Mutating a minibinder against a Bacteroidales SMI1/KNR4 family protein

Target sequence: MEKLELIPNVSVGMFVLGDNINKYLNLPHTVEHIEDEYLSYDDYDFPEQYVSMWVENQKIDTIHCDRYCFWQNENLIGMSYDRFLLLIGGQQPDVEDVCYLPISRDRGQNHKVYDFEDFGLQIWVWRNKIRSVSITKYDSEE

Starting binder sequence: MEEEKERKKRLMIAKISKFIKFLHLLKNKSKNEEIEKMIEVVKVFFSALMKGEDPEEVIERLMKEFEDVSPEAIRSILSFLLRRVERR

Co-folded model of the target and the binder:
Amino acid sequence: MEKLELIPNVSVGMFVLGDNINKYLNLPHTVEHIEDEYLSYDDYDFPEQYVSMWVENQKIDTIHCDRYCFWQNENLIGMSYDRFLLLIGGQQPDVEDVCYLPISRDRGQNHKVYDFEDFGLQIWVWRNKIRSVSITKYDSEE
Amino acid sequence: MEEEKERKKRLMIAKISKFIKFLHLLKNKSKNEEIEKMIEVVKVFFSALMKGEDPEEVIERLMKEFEDVSPEAIRSILSFLLRRVERR
């Protein structure tokens, strides 16, 4: 299994933001089409790479990692937030907030959410450790 | 001039849509019914905002109308989403 190396704003491992999804369909995957009043996209899951992605107009819009995402030979998943800040040179997030994620009706977790727009990263932190990372091009969101 | 209002609506659509996509991803990974219920809450909130309703009034209404979801959870998530939409 090749290492899922992050190249900010570009790629995670073999998956390149903006690429046509057809390039990757030879890999084992599942797909679900989501259609709603204001939403139309495909949700792809690549279980062998532990990667999920959102695809619009056949192009990869966002890649989501919750198991492996390597930056400078260190896995971001499970890394302390303080260590992550050191790796990126102490840069402050563009957005810092807290989002409640329910586990059950009466319980949930408050995740700290950090957007590092220059790197194309949204980082979800719980108990001071990175639990997941979304990789996208923020310019396309504006 | 309606062009500026339309662009602001497009930005709101993009931001809320991304959050709904994230919630769908979490639902699929965990099979968590509470996330599924929250997706519905966010969709109703989204629709109300597109109709021009006042965000705080909608939040208060949804906290009362969605009996299957904790009112605190609703306020927390919708307040988070509103902050992201209004920040720019």

The site lay mostly on the target's strands, where aromatic residues (Y41, W54, Y100, W124) mixed with acidic ones (D43, E56, D61, D97, D115). The 88-residue binder met it with helices 1, 2 and 4. All structures and outcomes here were computed, so every statement about binding is a prediction. Each trial mutated the parent sequence, meaning the best design so far.

Trial 1 made L11I+I20L+E34N+R88E. L11 had no stable contact, I20 lay against target L39, E34 against target P102, S104 and R105, and R88 paired with target E117. The mutant was predicted to stick about as well as the parent sequence. L20 kept its contact, N34 hydrogen-bonded to the backbone of target R105, and E88 lost the salt bridge, which may have been dispensable.

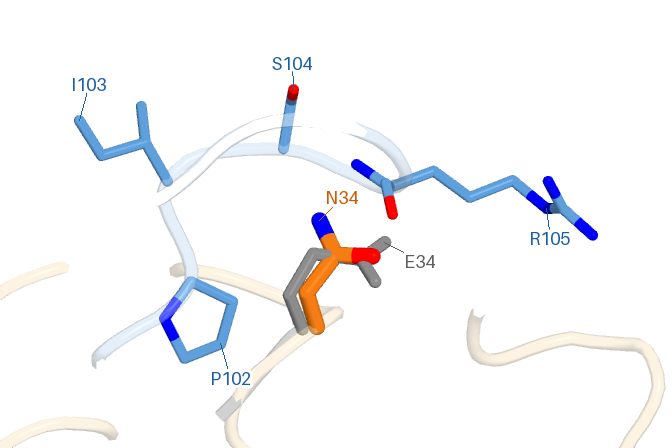
E34N beside target P102 to R105, with the old side chain gray, the new one orange and target residues blue. Here and below, any dashes link polar atoms that lie close in one sampled model; the text counts only contacts that most of the models share.

Trial 2 made L11M, at a helix 1 position with no lasting hold on the target. The variant was expected to be about as able to bind. Methionine found no steady partner either, which probably explains the tie.

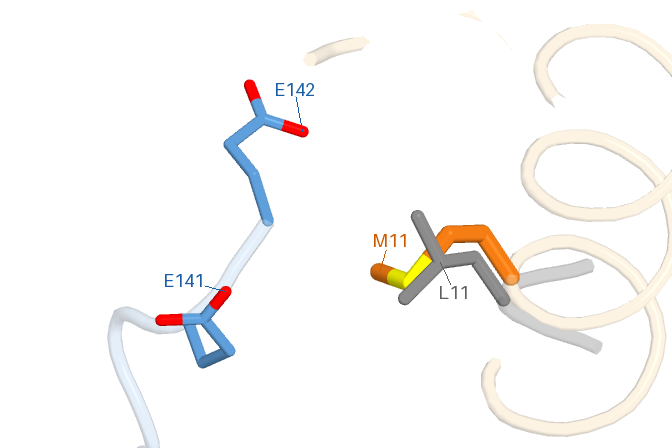
L11M near target E141 and E142.

Trial 3 made K18E+I35S+E67D+R84Y. K18 had bonded to target D61 and T136, I35 rested on target P102, E67's backbone bonded to target R105, and R84 paired with target D115. Upon these mutations, the complex was predicted to form far less readily. E18 touched target W54 instead, and the other new residues only brushed the target. Trading positive for negative charge near target D61 plausibly hurt, though the losses could not be separated.

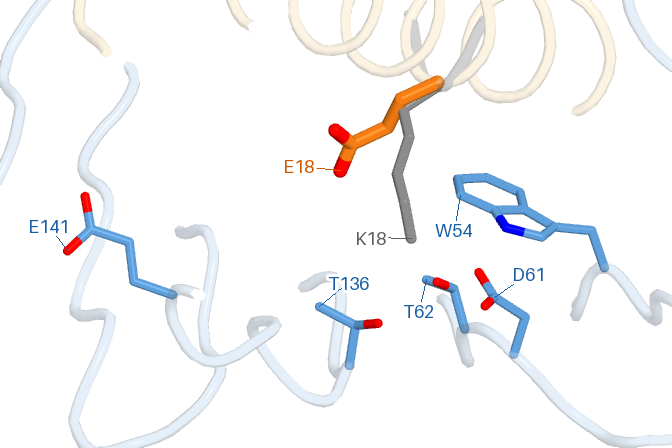
K18E with target W54, D61 and T136.

Trial 4 made E34R, where helix 2 met target P102, S104 and R105. The model suggested lower affinity than before. R34 retained only target P102, perhaps because a long, positive side chain was unwelcome beside target R105.

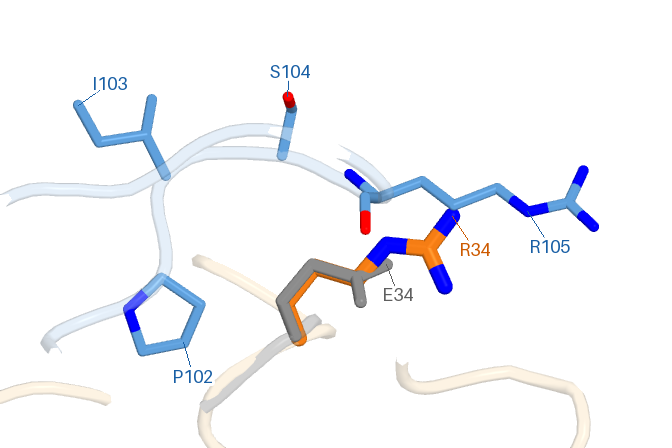
E34R beside target P102 to R105.

Trial 5 made K18P+K21Y+F80L+R83H. K18 had bonded to target D61 and T136, while K21 lay across target L39, Y41 and W54 and paired with target E56. F80 covered target D97, V98, C99 and V113, and R83 paired with target D97. This binder was predicted to bind about as strongly as the parent sequence. Its pose shifted: P18 and Y21 reached target H64, L80 kept the old patch, and H83 hydrogen-bonded to target D97. New contacts, including a salt bridge from binder K15 to target D115, may have offset the losses.

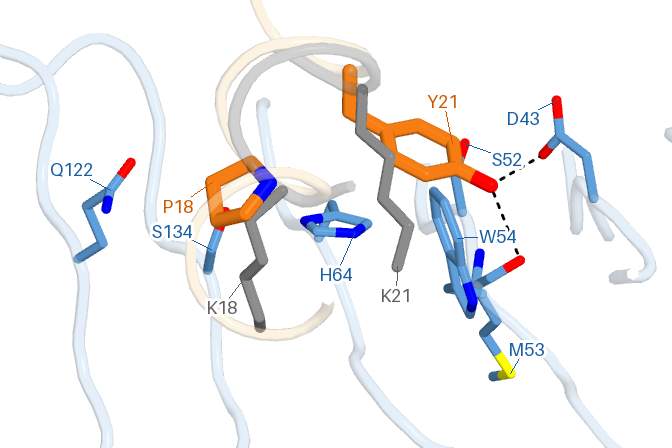
K21Y and K18P near target S52, W54, H64 and Q122, with the old binder laid onto the new pose.

Trial 6 made N28R in helix 1, where asparagine hydrogen-bonded to target E32 and D43. With this mutation in the binder, predicted affinity rose. R28 formed salt bridges with target D43 and D45 and a hydrogen bond with target S52. Arginine's reach and positive charge likely suited this acidic patch. N28R was carried forward into the parent sequence.

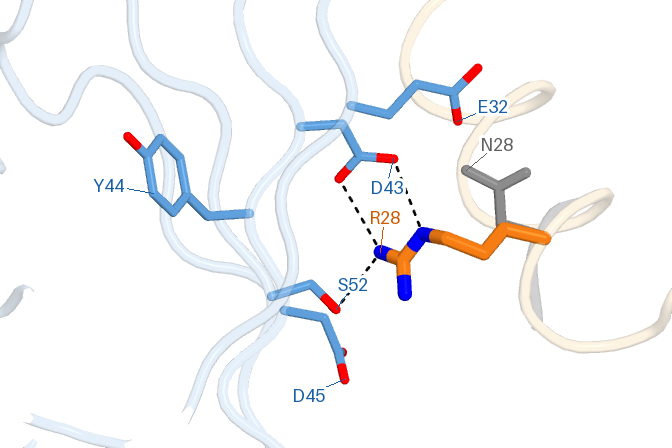
N28R with target E32, D43, D45 and S52.

Trial 7 made K21L+R28S+K29L+E34V. K21 had paired with target E56, R28 with target D43 and D45, and K29 with target D66, while E34 lay along target P102, S104 and R105. The mutant was predicted to stick less well than the parent sequence. L21 and V34 still made contact, but the salt bridges at 21, 28 and 29 vanished. Stripping so much positive charge from helix 1 was the likely cost.

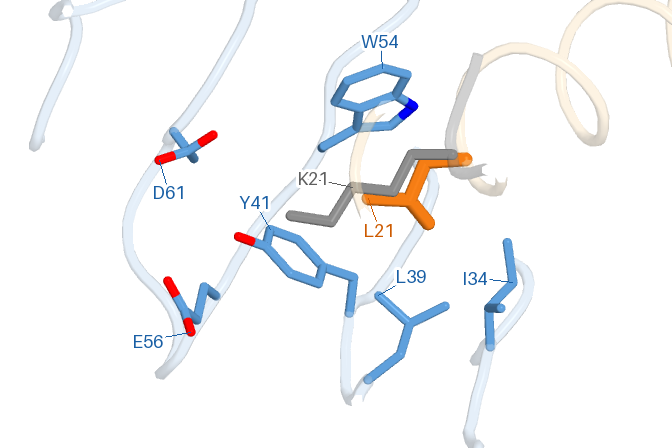
K21L with target I34, Y41, W54 and E56.

Trial 8 made L11E+H24R+E34A+D68E. L11 was free of the target, H24 leaned on target I34, E34 met target P102, S104 and R105, and D68 grazed target R105. The variant was expected to be about equally able to bind. R24 and A34 preserved most of the old contacts, and E11 and E68 stayed marginal, so the interface probably changed too little to matter.

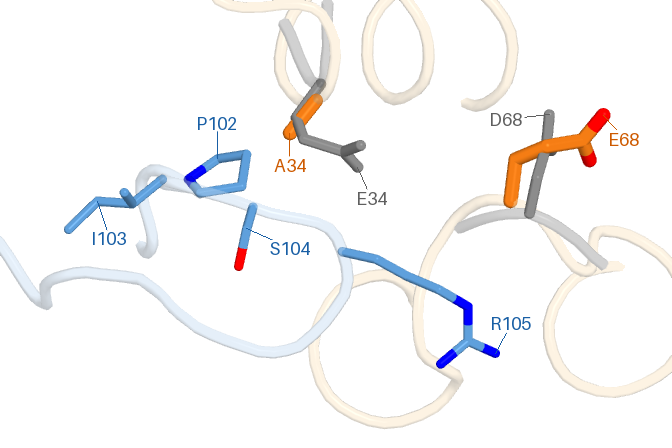
E34A and D68E near target P102 to R105.

Trial 9 made H24I+S76L+F80I+R87D. H24 had touched target I34, S76 target Y100, and F80 the target patch of D97, V98, C99 and V113. R87 had met target V95 and D97. The modelled complex formed much less readily. The pose moved, I24 turned to target Y41 and W54, L76 and D87 lost contact, and I80 covered less of its patch. A loosened helix 4, with aspartate replacing a partner of target D97, was a plausible cause.

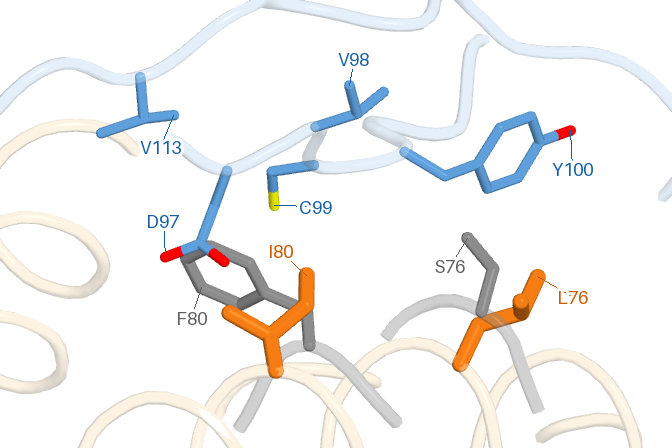
F80I and S76L with target D97 to Y100 and V113.

Trial 10 made R28N+F46M+S76E+R84M. R28 had bridged target D43 and D45, F46 rested on target Y38, S76 touched target Y100, and R84 paired with target D115. The model left affinity about where it was. M46 and E76 kept their partners, but the salt bridges at 28 and 84 disappeared. The contacts did not explain why undoing N28R cost so little here.

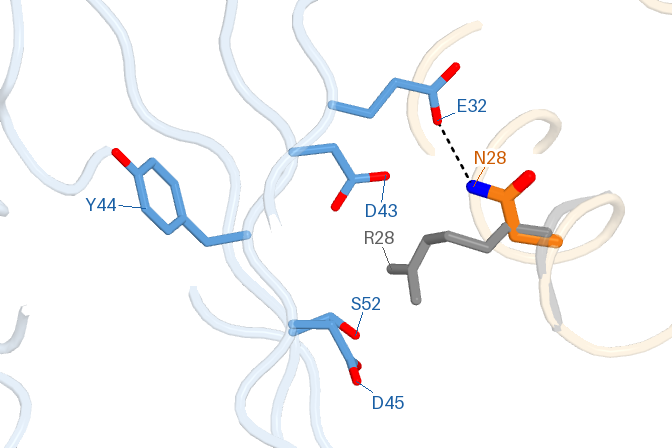
R28N with target E32, D43, D45 and S52.

Trial 11 made E34A alone, shortening the side chain that met target P102, S104 and R105. This binder was predicted to bind about as strongly as the parent sequence. Alanine still reached target P102 and S104, suggesting that the glutamate's charge added little.

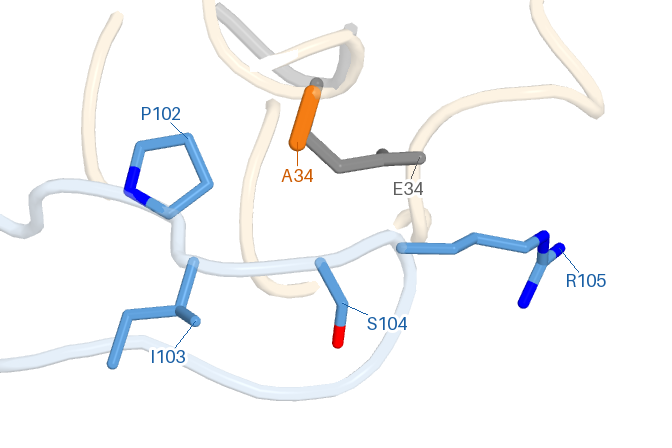
E34A beside target P102 to R105.

Trial 12 made R10I+L25M+E34A+R83H. R10 had no steady partner, L25 sat against target S52, W54 and H64, E34 met target P102, S104 and R105, and R83 bonded to target D97 and V98. With these in the binder, predicted affinity roughly held. M25 lost target W54 and A34 lost target R105, but H83 hydrogen-bonded to target D97. Binder R84 also paired with that aspartate, possibly compensating.

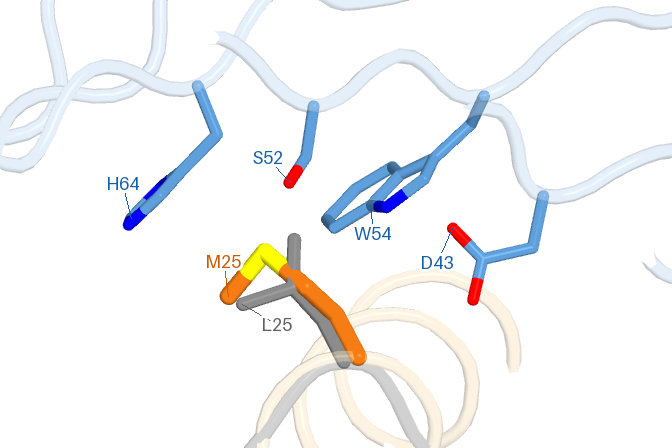
L25M with target S52, W54 and H64.

Trial 13 made S17N+E34A+E67T+V69L. S17 had only skimmed target Y38 and L39, and E34 met target P102, S104 and R105. In a binder loop, E67's backbone bonded to target R105, which V69 grazed. The mutant was predicted to stick better than the parent sequence. N17 hydrogen-bonded to the backbone of target Y38, A34 touched target P102 to S104, T67 kept the backbone bond, and L69 settled against target P102. Since E34A alone had tied, the gain probably needed the other mutations, though none was isolated. All four were carried forward.

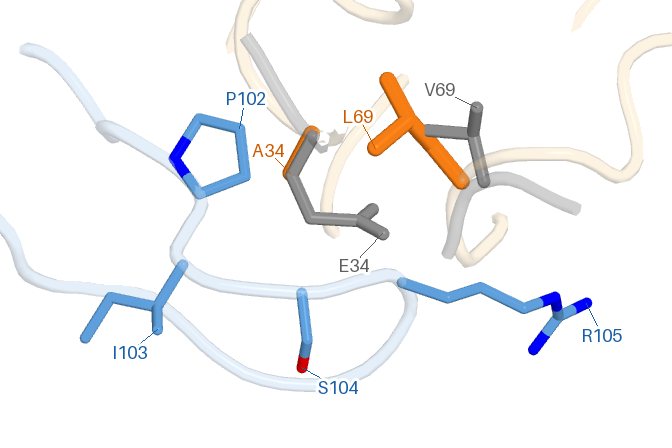
E34A and V69L with target P102 to R105.

Trial 14 made I13R, at a helix 1 position without a stable contact. The variant was expected to bind about as well as before. R13 lay against target Y38 and hydrogen-bonded to its backbone. Immobilizing a flexible side chain may have cost as much as the contact returned.

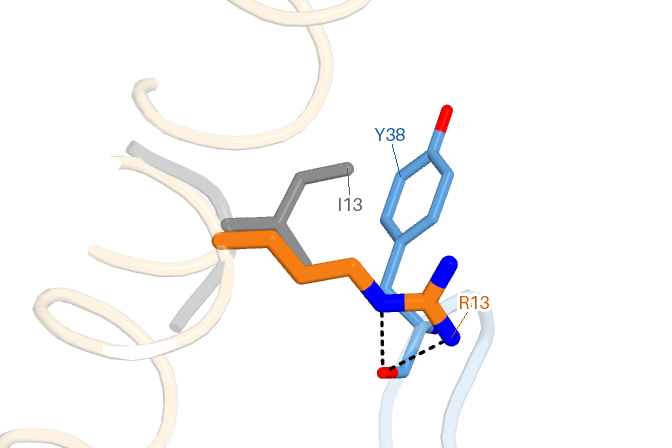
I13R with target Y38.

Trial 15 made F46R in helix 2, where phenylalanine rested on target Y38. Upon this mutation, the complex was predicted to form about as readily. R46 kept that contact and added a salt bridge with target D36. That aspartate had paired with binder K43 from the start, so another partner may have offered little.

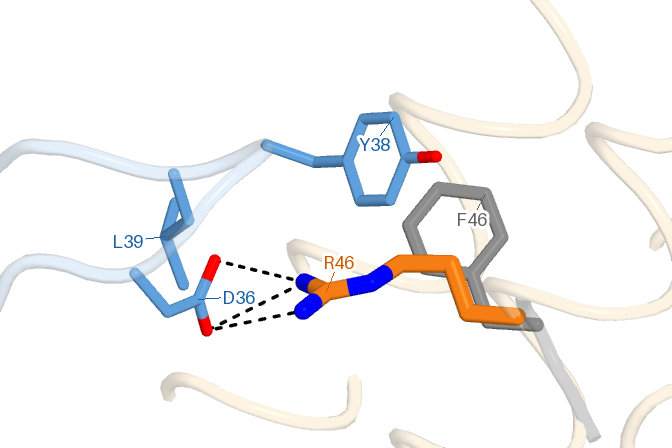
F46R with target D36, Y38 and L39.

Trial 16 made K21P+K29Q+A34S+A73V. K21 had spanned target L39, Y41 and W54 and paired with target E56 and D61. K29 paired with target D66, A34 touched target P102 to S104, and A73 touched target Y100. The model suggested far lower affinity. S34 and V73 gained contacts, but P21 and Q29 lost their salt bridges, and binder F22 and L25 left target W54. Proline may also have distorted helix 1, although the design with K18P had tied.

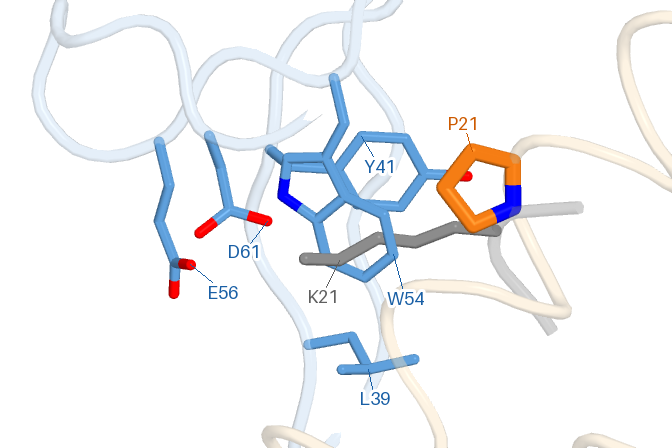
K21P with target Y41, W54, E56 and D61.

Trial 17 made L11F+N17A+R28F+A73M. L11 had brushed target S140, N17 bonded to the backbone of target Y38, R28 bridged target D43 and D45, and A73 touched target Y100. This binder was predicted to bind much more weakly than the parent sequence. F11 found no partner and A17 lost the hydrogen bond, while F28 and M73 spread across more target residues. A nonpolar ring against target E32, D43 and D45 probably suited them poorly, though bulk at 73 could also have contributed.

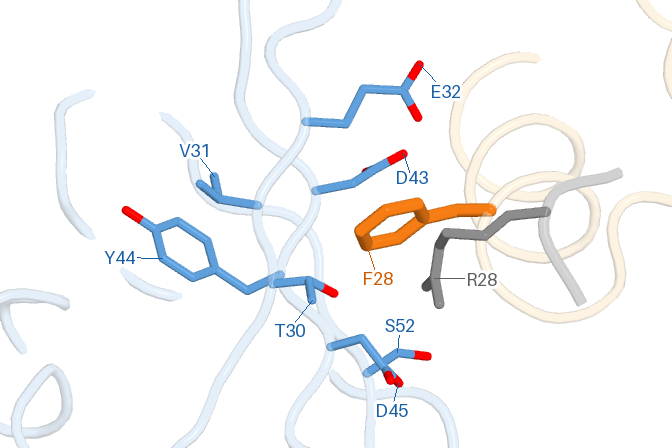
R28F with target E32, D43, Y44 and D45.

Trial 18 made D68E, at a loop position that only grazed target R105. With it in the binder, predicted affinity held about level. Glutamate kept both the charge and the faint contact, so it probably changed little.

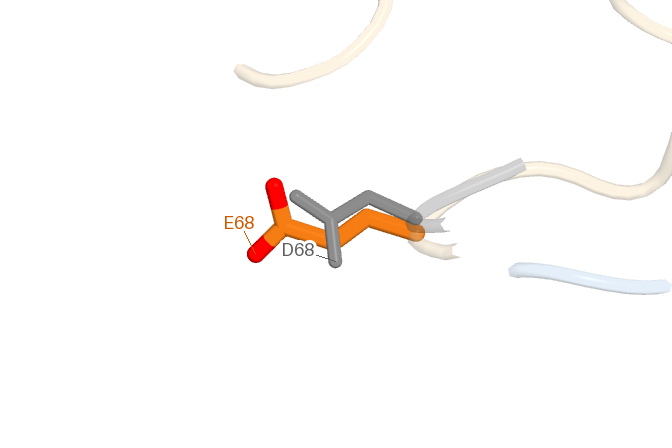
D68E, with no target residue close enough to be drawn.

Trial 19 made F19Q in helix 1, where phenylalanine lay against target C99. The mutant was predicted to stick less well than the parent sequence. Q19 only skimmed target Q122 and W124, and binder L25 lost target W54. A polar amide likely could not replace the ring's hydrophobic contact.

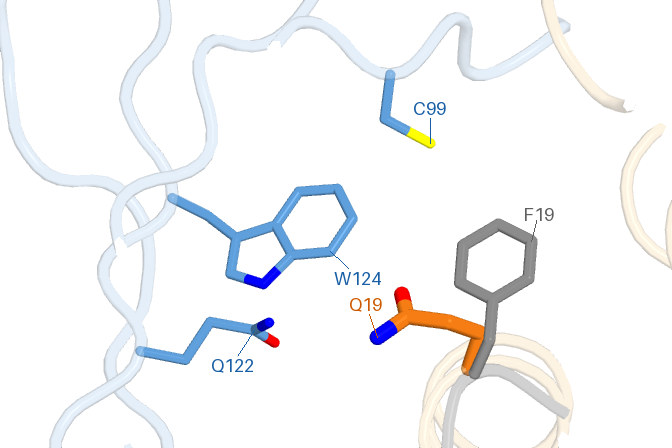
F19Q with target C99, Q122 and W124.

The best design came from trial 13. It carried S17N+N28R+E34A+E67T+V69L and was predicted to bind better than the starting binder, with a confidently modelled interface.

Final binder sequence: MEEEKERKKRLMIAKINKFIKFLHLLKRKSKNEAIEKMIEVVKVFFSALMKGEDPEEVIERLMKEFTDLSPEAIRSILSFLLRRVERR

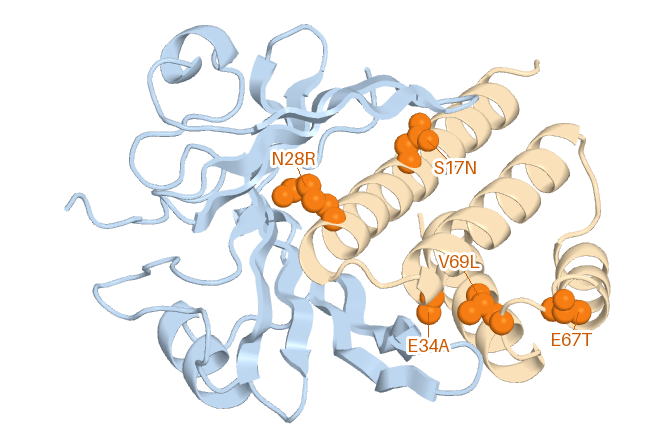
The final complex, with the target pale blue, the binder pale orange and side chains that differ from the start as orange spheres.

For this target, the predictions favored a hydrophobic center bordered by positive charge. Binder F19 against target C99, and arginine at 28 facing target D43 and D45, had the clearest support, because single mutations tested them. Binder F22 and L25 covered target W54 and H64, and position 80 covered target V98, C99 and V113 with either phenylalanine or leucine. Binder K21, K29 and R83 met acidic partners, although individual salt bridges sometimes proved replaceable. Asparagine at 17, a small residue at 34 and leucine at 69 were favored as part of a group.

The predictions argued against glutamine at 19 and arginine at 34. Less certainly, since mutations came together, they disfavored removing several positive charges from helix 1, proline at 21, phenylalanine at 28, and acidic residues at 18 or 87. Single mutations at 11, 13, 46 and 68 made little predicted difference, even when they added a contact.